# Questions at a strand edge: pairing a small binder with a GLPGLI family protein

The site poses a mixed chemical problem. The target, a GLPGLI family protein from Flavobacteriales, shows a strand (residues 73 to 78) whose backbone can pair with a binder strand. Around it lie greasy and aromatic side chains such as Phe61, Ile78 and Tyr59, and acids such as Asp69, Glu77 and Asp99. The binder is a 75-residue miniprotein that lays its first strand along that edge and its helices over the rest.

Structures here are computed models, and whether a swap strengthens, weakens or preserves binding is likewise a computed judgment, not a measurement.

Target sequence: MKILYLLLITYYFIPKCNSQTIQIDYYYNYKYSEVNPKDTLLGKLLHQNEISVFNIPKYFFKPNTIDFDMDGNIIGEIDSVQNQVYKNFKEKNIFSYSDVLFQKKITIKEPIIDVKYTLTGNRKIILGFECSEAKFDYKGRTYFAYFTESIPIKDGPWKFYGLPGLILDVREENDVIHLWAIKINQLNDDLKIAPTIELTNTKSWEQIITDAKKAYFDYKECCNNATIYTPNVIEMYDLNN

Starting binder sequence: MRLRVEIKEKWIEEDGEPVLEIEVEVENDKGKSKVKTIRVGEPEADELLFLMFVSLEAMLYYILKLVGPSFFENV

Folding the sequences together gives this model.
């Protein structure tokens, strides 16, 4: 009787998890080139159960028409779409819009993998949470991220995930991109979150790069005077090789 | 949201170096417009010249990237 009562007490003290919607607001700095002012934007991560969406105010634009006018100016009509990164931790896929030259407007579908990282030993408090710093590589760049095990959700802003807690600050080593949490809210989960990103006609990252290389090669055959393409991109790739 | 776009390009000189000055105007369906001017040196200017001969669509995307998303929030 006492052993069964202890087992029931232990069962009742097991915390409920994974039933709540968590919203994290991140400031987001991004450097495309030296000629543009740095933009600071607000991105919102919504995490619910085994999915998350990261909503970025940066729009991707879809041209309707584009041409030259009589004076040689470029004129056209464009539509904007909401930019989003969708993570499905159950199916282990991540979806984002391509920013690769010649492959814009295409949704990239990539696997969620086990992230290789090392702990640096640095610690700090962010929004009242104890954080540890991890170092990891992603698509040709080195990142430093602070994560908290107090929120045991292996998620983060943009395309970052897989640390043993919620990522509250992540920076590329040369500050090309920096995202940092400014607010965390728990929401009642009466509203089921769903992706708004286009999920049809997706390409893998490898297919995106393969198709971009083909388009770039066709230019070289057409125009012989190949001006050097220099990638000013967060996700590194090389069209020449 | 749908916008009309007009892009004007002009070569200028800055500190003895040629740069491409790009004026981007957007206009919403109510006639409200906004203008931003950016300056592009090598290598971005070379990429824009390449794209002009290959694809106006790709050139447009590159210019919109350079302008940045904050420009479009008040149109």
């Amino acid at each position: 009787m006492k052993i069964l009562y202890l087992l029931l007490i232990t069962y009742y003290f097991i915390p409920k998890c994974n039933s709540q919607t968590i919203q994290i607001d991140y400031y987001y700095n991004y450097k495309y080139s030296e000629v543009n002012p740095k933009d600071t934007l607000l991105g919102k991560l919504l995490h619910q159960n085994e999915i998350s969406v990261f909503n970025i105010p940066k729009y991707f634009f879809k041209p309707n028409t584009i041409d030259f006018d009589m004076d040689g100016n470029i004129i056209g009509e464009i539509d904007s779409v909401q930019n989003q990164v969708y993570k499905n931790f159950k199916e282990k896929n991540i979806f984002s819009y391509s920013d690769v030259l010649f492959q814009k407007k295409i949704t990239i579908k990539e696997p969620i993998i086990d992230v290789k990282y090392t702990l640096t030993g640095n610690r700090k408090i962010i929004l009242g949470f104890e954080c540890s710093e991890a170092k990891f590589d992603y698509k040709g760049r080195t990142y430093f991220a602070y994560f908290t095990e107090s929120i045991p959700i292996k998620d983060g802003p943009w395309k970052f995930y897989g640390l043993p807690g919620l990522i509250l600050d992540v920076r590329e080593e040369n500050d090309v991109i920096h995202l940092w949490a400014i607010k965390i809210n728990q929401l009642n989960d009466d509203l089921k979150i769903a992706p708004t990103i286009e999920l049809t006609n997706t390409k893998s990252w490898e297919q995106i790069i393969t198709d971009a290389k083909k388009a770039y090669f066709d230019y070289k055959e057409c125009c012989n005077n190949a001006t050097i393409y220099t990638p000013n991109v967060i996700e590194m790739y090389d069209l020449n090789n | 949201m749908r916008l009309r776009v007009e892009i004007k390009e002009k070569w200028i000189e800055e500190d003895g170096e040629p740069v491409l000055e790009i004026e981007v105007e957007v206009e919403n369906d109510k006639g409200k417009s906004k203008v931003k001017t950016i300056r592009v040196g090598e290598p971005e200017a070379d990429e824009l010249l390449f794209l002009m001969f290959v694809s106006l669509e790709a050139m447009l995307y590159y210019i919109l990237k350079l302008v940045g998303p904050s420009f479009f929030e008040n149109v």

## The first strand beside Asp69

Problem: Binder Glu6 sits in the first strand, resting on target Ile75 with its negative charge close to target Asp69, another acid. After p.Glu6Lys, is binding to the target expected to go down?

Solution: No, it is predicted to go up, and Lys6 is carried forward. The whole pose shifts. Lys6 now rests against target Asn73, while binder Arg4 forms a salt bridge with Asp69. Removing a like-charge clash is the probable benefit.

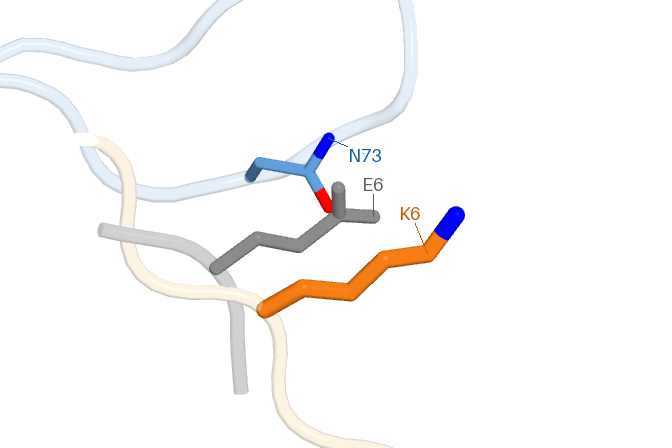
Close-up of p.Glu6Lys with the old binder laid onto the new pose: old side chain gray, new one orange, target Asn73 blue. The close-ups each come from a single predicted structure, whose polar contacts are dashed; some don't hold up in repeat predictions, and the text doesn't count them.

## The third helix and the helix 2 face

Problem: Binder Pro69, in the third helix, lies against target Asp39, Leu41 and Tyr59. If p.Pro69Gln were made, would you call the result a stronger or weaker binder?

Solution: Neither; the prediction is comparable to before, and Pro69 stays. Gln69 keeps touching Leu41 and Tyr59, its backbone hydrogen-bonds to Asp39, and its side chain hydrogen-bonds to the backbone of Tyr59. Meanwhile binder Phe50 and Phe53 lose contacts with target Ala215, Asp218 and Tyr219, which may offset the new polar ones.

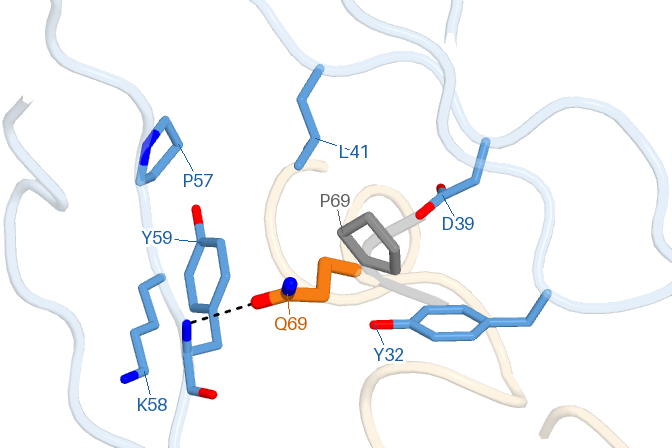
Close-up of p.Pro69Gln, with target Asp39, Leu41 and Tyr59 among the residues drawn.

Problem: Three helix residues change together in p.Glu44Asp + p.Leu60Ala + p.Tyr61Pro. In the best design so far, binder Glu44 hydrogen-bonds to target Ser33 and touches Val35; Leu60 fills a pocket of target Phe61, Ile66 and Ile74; Tyr61 touches Lys58 and Phe102 and hydrogen-bonds to Asp99. Is this candidate tolerated without loss of affinity?

Solution: No, a large loss of affinity is predicted, and the candidate is dropped. The model no longer settles on a reliable placement, so no new contacts can be read. A smaller greasy side chain at 60 and a helix-disrupting proline at 61 are both plausible culprits, but the trio cannot be separated.

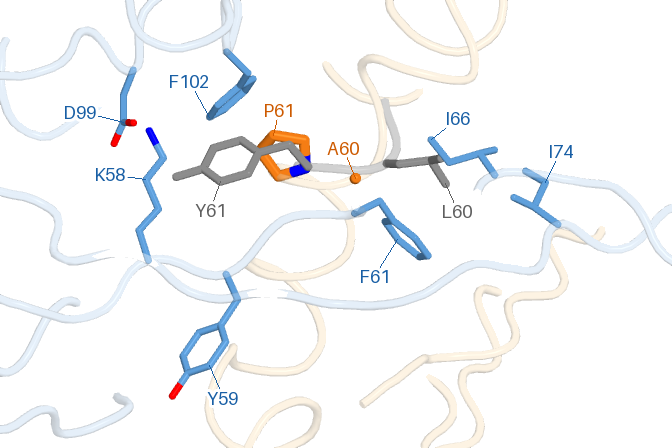
Close-up of p.Leu60Ala and p.Tyr61Pro, the variant laid onto the earlier design's pose, with target Phe61, Ile66, Ile74 and Asp99 among the residues drawn.

## The chain start and the greasy core

Problem: Binder Met1 precedes the first strand and pairs backbone to backbone with target Ile78. Good or bad for binding: p.Met1Val?

Solution: Bad, by prediction, though not drastically; Met1 stays. Val1 keeps the same backbone pairing. Farther away, binder Phe50 and Phe53 lose some target contacts, while Phe50, Leu51 and Val54 gain others. This mixed exchange does not explain the drop.

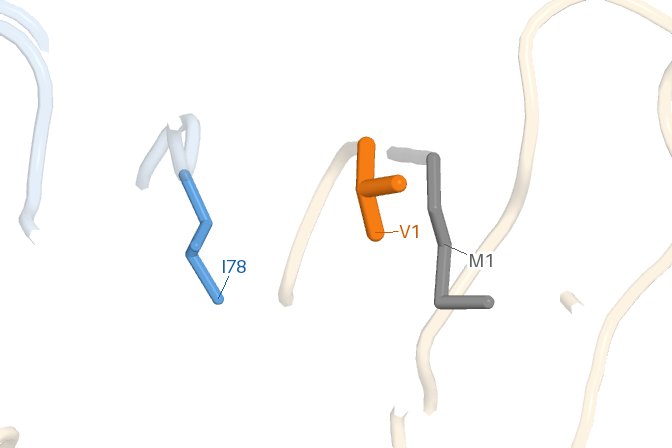
Close-up of p.Met1Val beside target Ile78.

Problem: Binder Leu64, on helix 2, nestles among target Tyr59, Phe60, Phe61 and Ile78. How would you describe the impact of p.Leu64Ile on binding?

Solution: Negligible, most likely; the prediction stays level and Leu64 is kept. Ile64 touches the same four target residues. The two side chains are equally greasy and alike in size, which probably explains the even result.

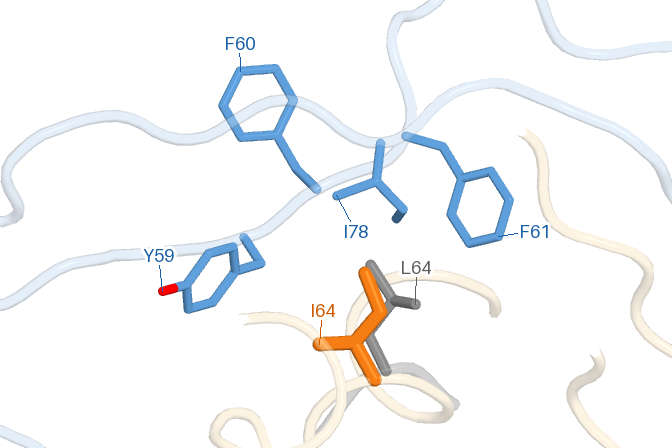
Close-up of p.Leu64Ile among target Tyr59, Phe60, Phe61 and Ile78.

## The outer face of helix 1

Problem: Here greasy bulk is added in p.Glu44Leu + p.Val54Phe + p.Ala58Val. Binder Glu44 hydrogen-bonds to target Ser33 and touches Val35, while Val54 and Ala58 only graze the target near Leu101. After this triple swap, does predicted binding go down?

Solution: Yes, it goes down by a wide margin, and the best design so far is unchanged. Leu44 now leans on target Tyr32 and Phe54 gains Phe102 and Tyr219, but Val58 still adds little. The hydrogen bond to Ser33 is gone, as is the one from binder Glu47 to target Tyr229. Lost polar contacts may outweigh the added grease, though no single swap can be blamed.

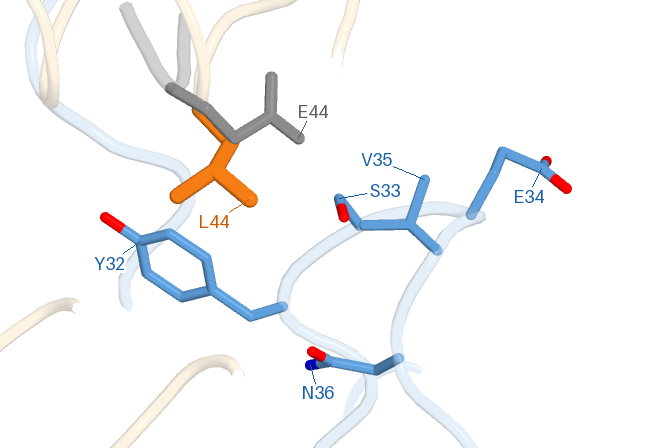
Close-up of p.Glu44Leu near target Tyr32, Ser33 and Val35, among others.

Problem: Binder Phe53 packs against target Asp218, Tyr219, Cys222 and Cys223; Leu64 sits in its greasy pocket; Glu73 hydrogen-bonds to target Tyr59. If p.Phe53Ala + p.Leu64Lys + p.Glu73Leu were made, would the binder be stronger or weaker?

Solution: Much weaker, according to the prediction, so none of the three is kept. Ala53 retains only a backbone hydrogen bond to Tyr219. Lys64 hydrogen-bonds to the backbone of Tyr59 but no longer touches Phe60 or Ile78. Leu73 touches Leu41 and Tyr59 without the old hydrogen bond. Lost aromatic bulk and a charge in a greasy pocket are likely contributors, in unknown shares.

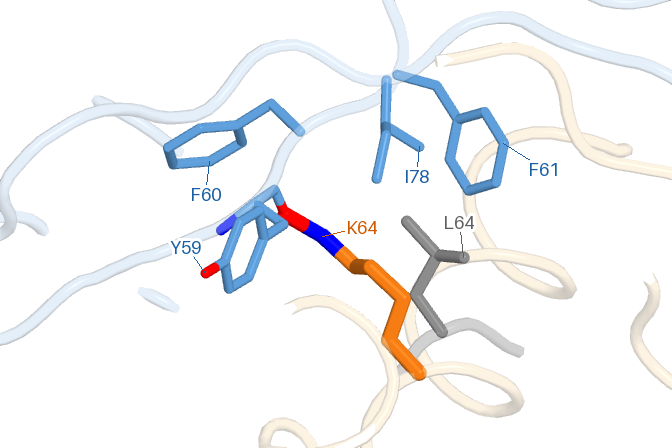
Close-up of p.Leu64Lys with target Tyr59, Phe60, Phe61 and Ile78.

Problem: Binder Asp46, on helix 1, makes only slight contact with target Thr227 and Tyr229. Is p.Asp46Leu tolerated without loss of affinity?

Solution: No, the predicted loss is large, and Asp46 remains. Leu46 has no steady target contact. The pose shifts, so that binder Leu3 pairs with target Ile78 instead of Gly76, and Val5 takes over Gly76. These contacts do not clearly explain so big a drop.

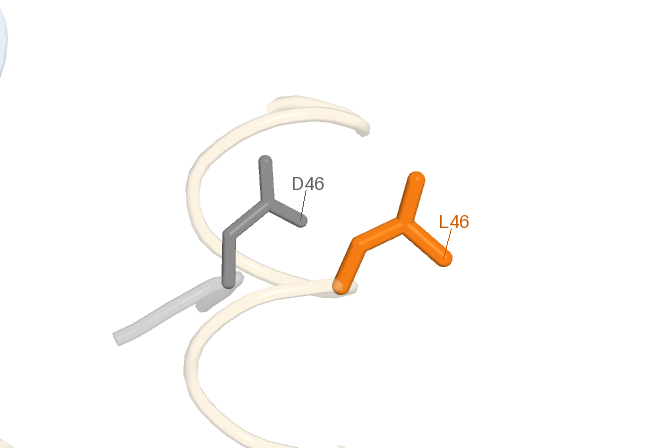
Close-up of p.Asp46Leu with the old binder laid onto the new pose; no target residue is close enough to be drawn.

## Along the first strand

Problem: Binder Leu3 touches target Phe61 and Ile78 and pairs through its backbone with Gly76. Good or bad for binding: p.Leu3His?

Solution: Good, by prediction, and His3 joins Lys6 in the best design so far. His3 pairs with the backbone of Ile78 and touches its side chain, but leaves Phe61. Val5 now pairs with Gly76, and binder Lys6 takes over the salt bridge with target Asp69 from Arg4. That direct Lys6 bridge may help. The new strand pairing alone is not a sufficient reason, since the Asp46Leu candidate showed it too.

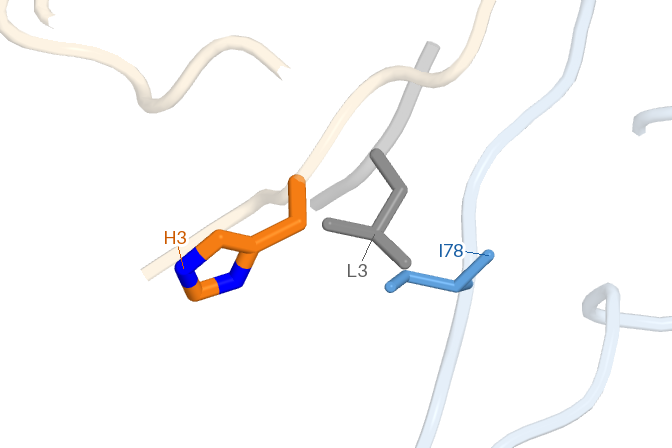
Close-up of p.Leu3His with the old binder laid onto the new pose, beside target Ile78.

Problem: Binder Lys8 lies against target Asn73 near the end of the strand contact. How would you describe the impact of p.Lys8His on binding?

Solution: Negative, most likely; the candidate is predicted to be plainly worse, and Lys8 stays. His8 still touches Asn73. Elsewhere, however, His3 loses its packing on target Ile78 and binder Tyr61 loses its hydrogen bond to target Asp99. Those losses may account for the decline.

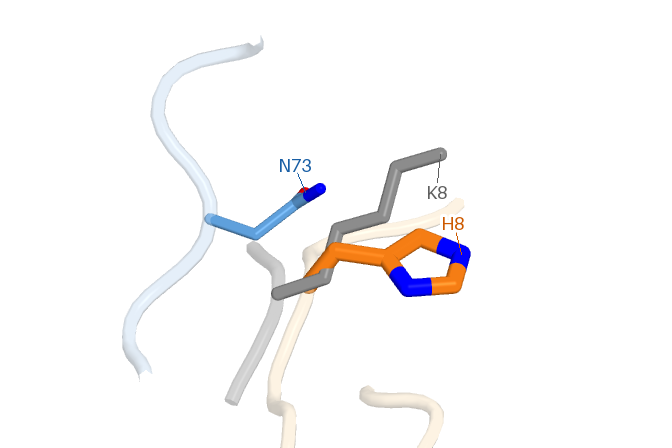
Close-up of p.Lys8His beside target Asn73.

Problem: Another triple swap is p.His3Lys + p.Arg4Phe + p.Val54Lys. Binder His3 pairs with and touches target Ile78, Arg4 only grazes Gly76 and Glu77, and Val54 only grazes Leu101 and Ala215. After it, is binding expected to go down?

Solution: No, it goes up instead in the prediction, and all three swaps are carried forward. Lys3 keeps its hold on Ile78 and adds a hydrogen bond to target Tyr59, Phe4 packs against Glu77, and Lys54 still makes only slight contact. Binder Glu73 also hydrogen-bonds to Tyr59. The extra contacts from Lys3 and Phe4 are a reasonable explanation, but the swaps were not tested apart.

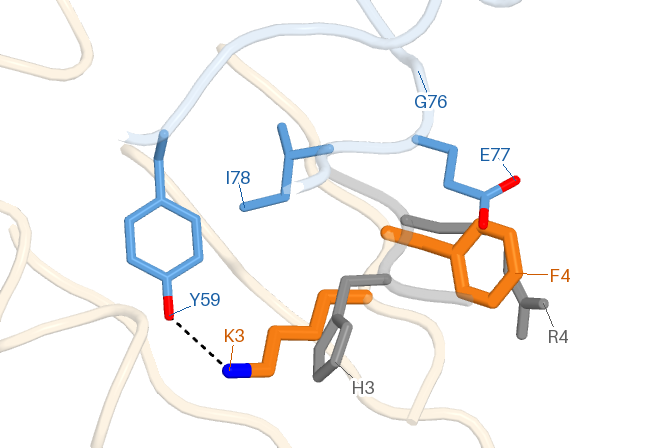
Close-up of p.His3Lys and p.Arg4Phe, with target Tyr59, Gly76, Glu77 and Ile78.

## Charged and buried positions of the strand

Problem: Binder Arg2, just before the strand, forms a salt bridge with target Glu77. If p.Arg2Leu were made, would you expect a stronger or weaker binder?

Solution: Weaker, and by a large predicted margin; Arg2 stays. Leu2 hardly meets Glu77, the pose shifts, and Lys3 loses its hydrogen bond to target Tyr59. Binder Arg39 also lets go of target Val35 and Asn36. The likely root is the missing positive charge opposite Glu77.

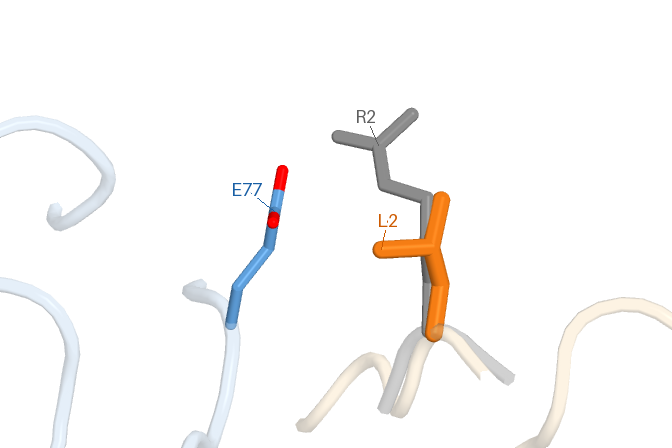
Close-up of p.Arg2Leu beside target Glu77.

Problem: Binder Val5 touches target Phe61 and Ile78 while its backbone pairs with Gly76. Is p.Val5Glu tolerated without loss of affinity?

Solution: No, affinity is predicted to fall sharply, and Val5 is retained. The model finds no dependable placement for this candidate, so its contacts cannot be described. A charged side chain suits a greasy spot poorly, which is the probable reason.

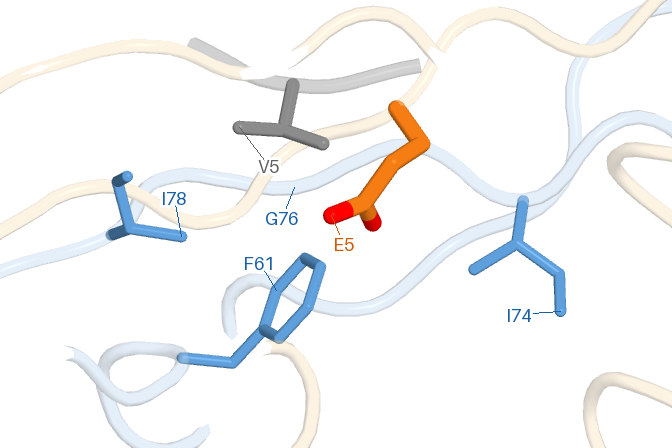
Close-up of p.Val5Glu, the variant laid onto the earlier design's pose, with target Phe61, Ile74, Gly76 and Ile78.

Problem: Position 2 comes up again, with Arg2 still bridging to target Glu77. Good or bad for binding: p.Arg2Lys?

Solution: Neither good nor bad; the predicted binding is about the same, and Arg2 stays. Lys2 rests against Glu77, though the model no longer shows a salt bridge. Keeping a positive charge beside the acid probably preserves most of the benefit.

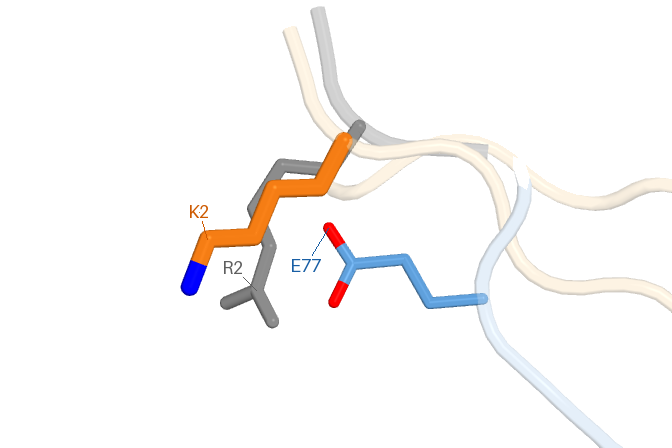
Close-up of p.Arg2Lys beside target Glu77.

Problem: In the best design so far, binder Lys6 bridges to target Asp69 and touches Asn73 and Ile75, Glu44 hydrogen-bonds to Ser33, and Tyr62 grazes Tyr32. How would you describe the impact of p.Lys6Glu + p.Glu44Arg + p.Tyr62Leu on binding?

Solution: Strongly negative, most likely, so the candidate is rejected. No trustworthy pose emerges, and new contacts cannot be named. Glu6 would again face Asp69 with a like charge, a plausible cause, but the other two swaps may share the blame.

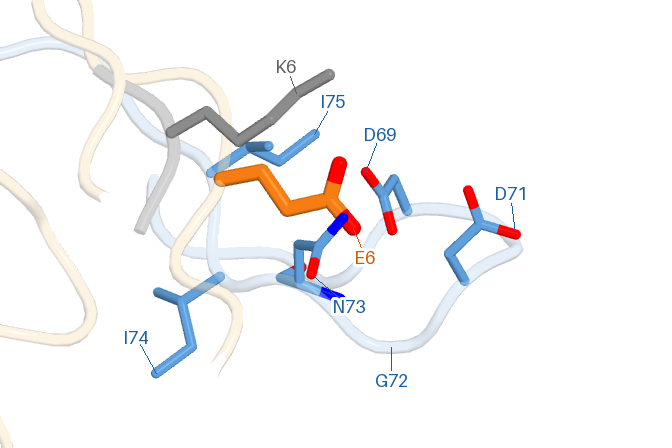
Close-up of p.Lys6Glu, the variant laid onto the earlier design's pose, with target Asp69, Asn73 and Ile75 among the residues drawn.

Problem: Binder Lys8 touches target Asn73, Met59 barely reaches Ile74, and Glu73 packs on Pro57 and Tyr59 while hydrogen-bonding to Tyr59. With p.Lys8Glu + p.Met59Phe + p.Glu73Asp, does binding go down?

Solution: Yes, the predicted fall is large, and nothing is carried forward. Glu8 still touches Asn73, Phe59 gains Ile74, and the shorter Asp73 keeps Tyr59 but loses Pro57. The pose shifts, costing Lys3 its hydrogen bond to Tyr59 and Lys6 its bridge to Asp69. Those losses fit the decline, but which swap causes them is unknown.

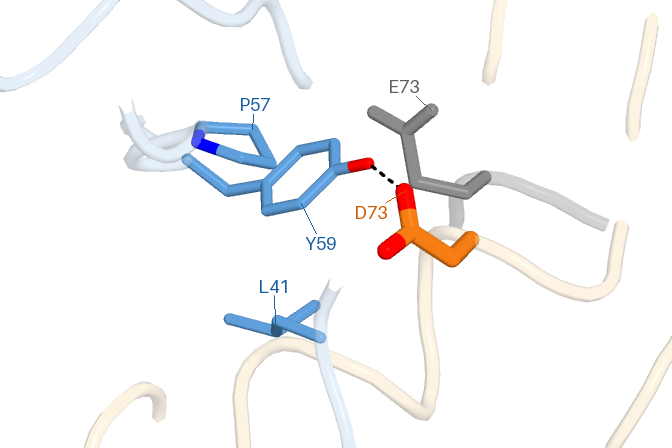
Close-up of p.Glu73Asp near target Leu41, Pro57 and Tyr59.

## The helix 2 rim and the strand's middle

Problem: Binder Lys65 touches target Tyr32 and forms a salt bridge with Asp99. If p.Lys65Arg were made, would the result be a stronger or weaker binder?

Solution: Neither; it is predicted to be comparable, and Lys65 stays. Arg65 keeps both contacts and adds Phe102, while binder Tyr61 loses its contacts with target Lys58 and Asp99. The preserved positive charge probably keeps the balance.

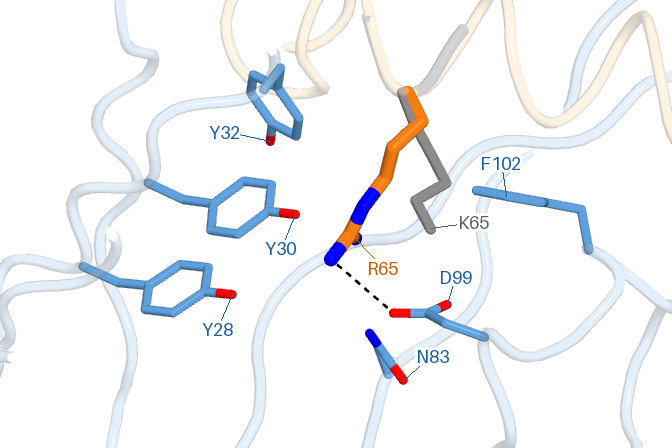
Close-up of p.Lys65Arg, with target Tyr32, Asp99 and Phe102 among the residues drawn.

Problem: Binder Ile7 touches target Phe61 and pairs through its backbone with Ile74, while Leu56 and Glu57 only skim Ile66. Is p.Ile7Leu + p.Leu56Phe + p.Glu57Asp tolerated without loss of affinity?

Solution: No, a large loss is predicted, and the candidate is dropped. Leu7 keeps its pairing and also touches Ile74, and Phe56 gains Ile66, Phe68 and Ile74. Yet Lys3 loses its hydrogen bond to Tyr59, and binder Arg39 and Phe50 lose contacts with target Val35 and Ala215. The local gains make the size of the drop hard to explain.

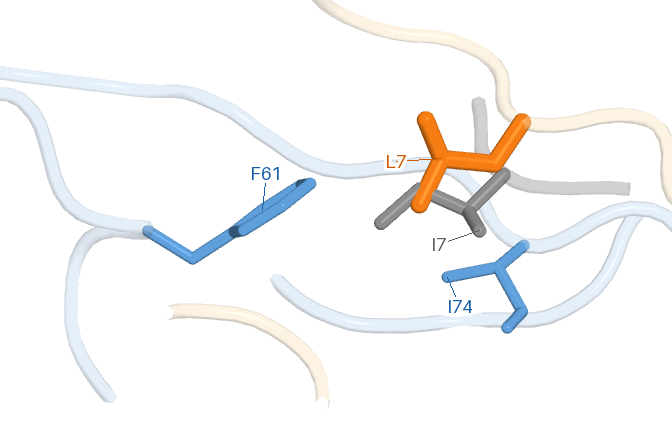
Close-up of p.Ile7Leu with target Phe61 and Ile74.

## The complex as a whole

The best design overall is the one carrying Lys3, Phe4, Lys6 and Lys54. It is predicted to bind far better than the starting design, with a confident modelled interface.

Final binder sequence: MRKFVKIKEKWIEEDGEPVLEIEVEVENDKGKSKVKTIRVGEPEADELLFLMFKSLEAMLYYILKLVGPSFFENV

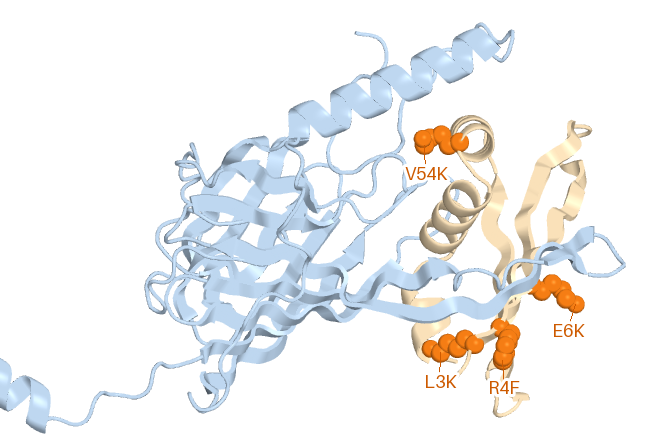
The whole final complex, target pale blue and binder pale orange, with the side chains that differ from the start as orange spheres.

## What this target wants from a binder

The predictions favor a first strand that pairs with target residues 74 to 78 and places its charges with care. Positions 2 and 6 want positive side chains, facing Glu77 and Asp69. Arg and Lys serve equally at 2, where Leu does badly; at 6, Lys beats Glu. Position 5 wants a compact greasy residue and no acid. Position 3 accepts a polar or basic residue in place of Leu, and position 8 favors Lys over His.

On the helices, position 64 wants Leu or Ile among the target's aromatics, and position 65 a positive charge near Asp99. Position 69 takes Pro or Gln. Asp46 is best left alone, although its contacts do not say why.

Other lessons are less certain, because the swaps came in groups. Keeping Glu44, Phe53, Leu60, Tyr61 and Glu73 looks prudent, as does keeping Ile7. Things to avoid are an acid facing Asp69, a charge in the greasy pocket, and the assumption that more greasy contact always means stronger predicted binding.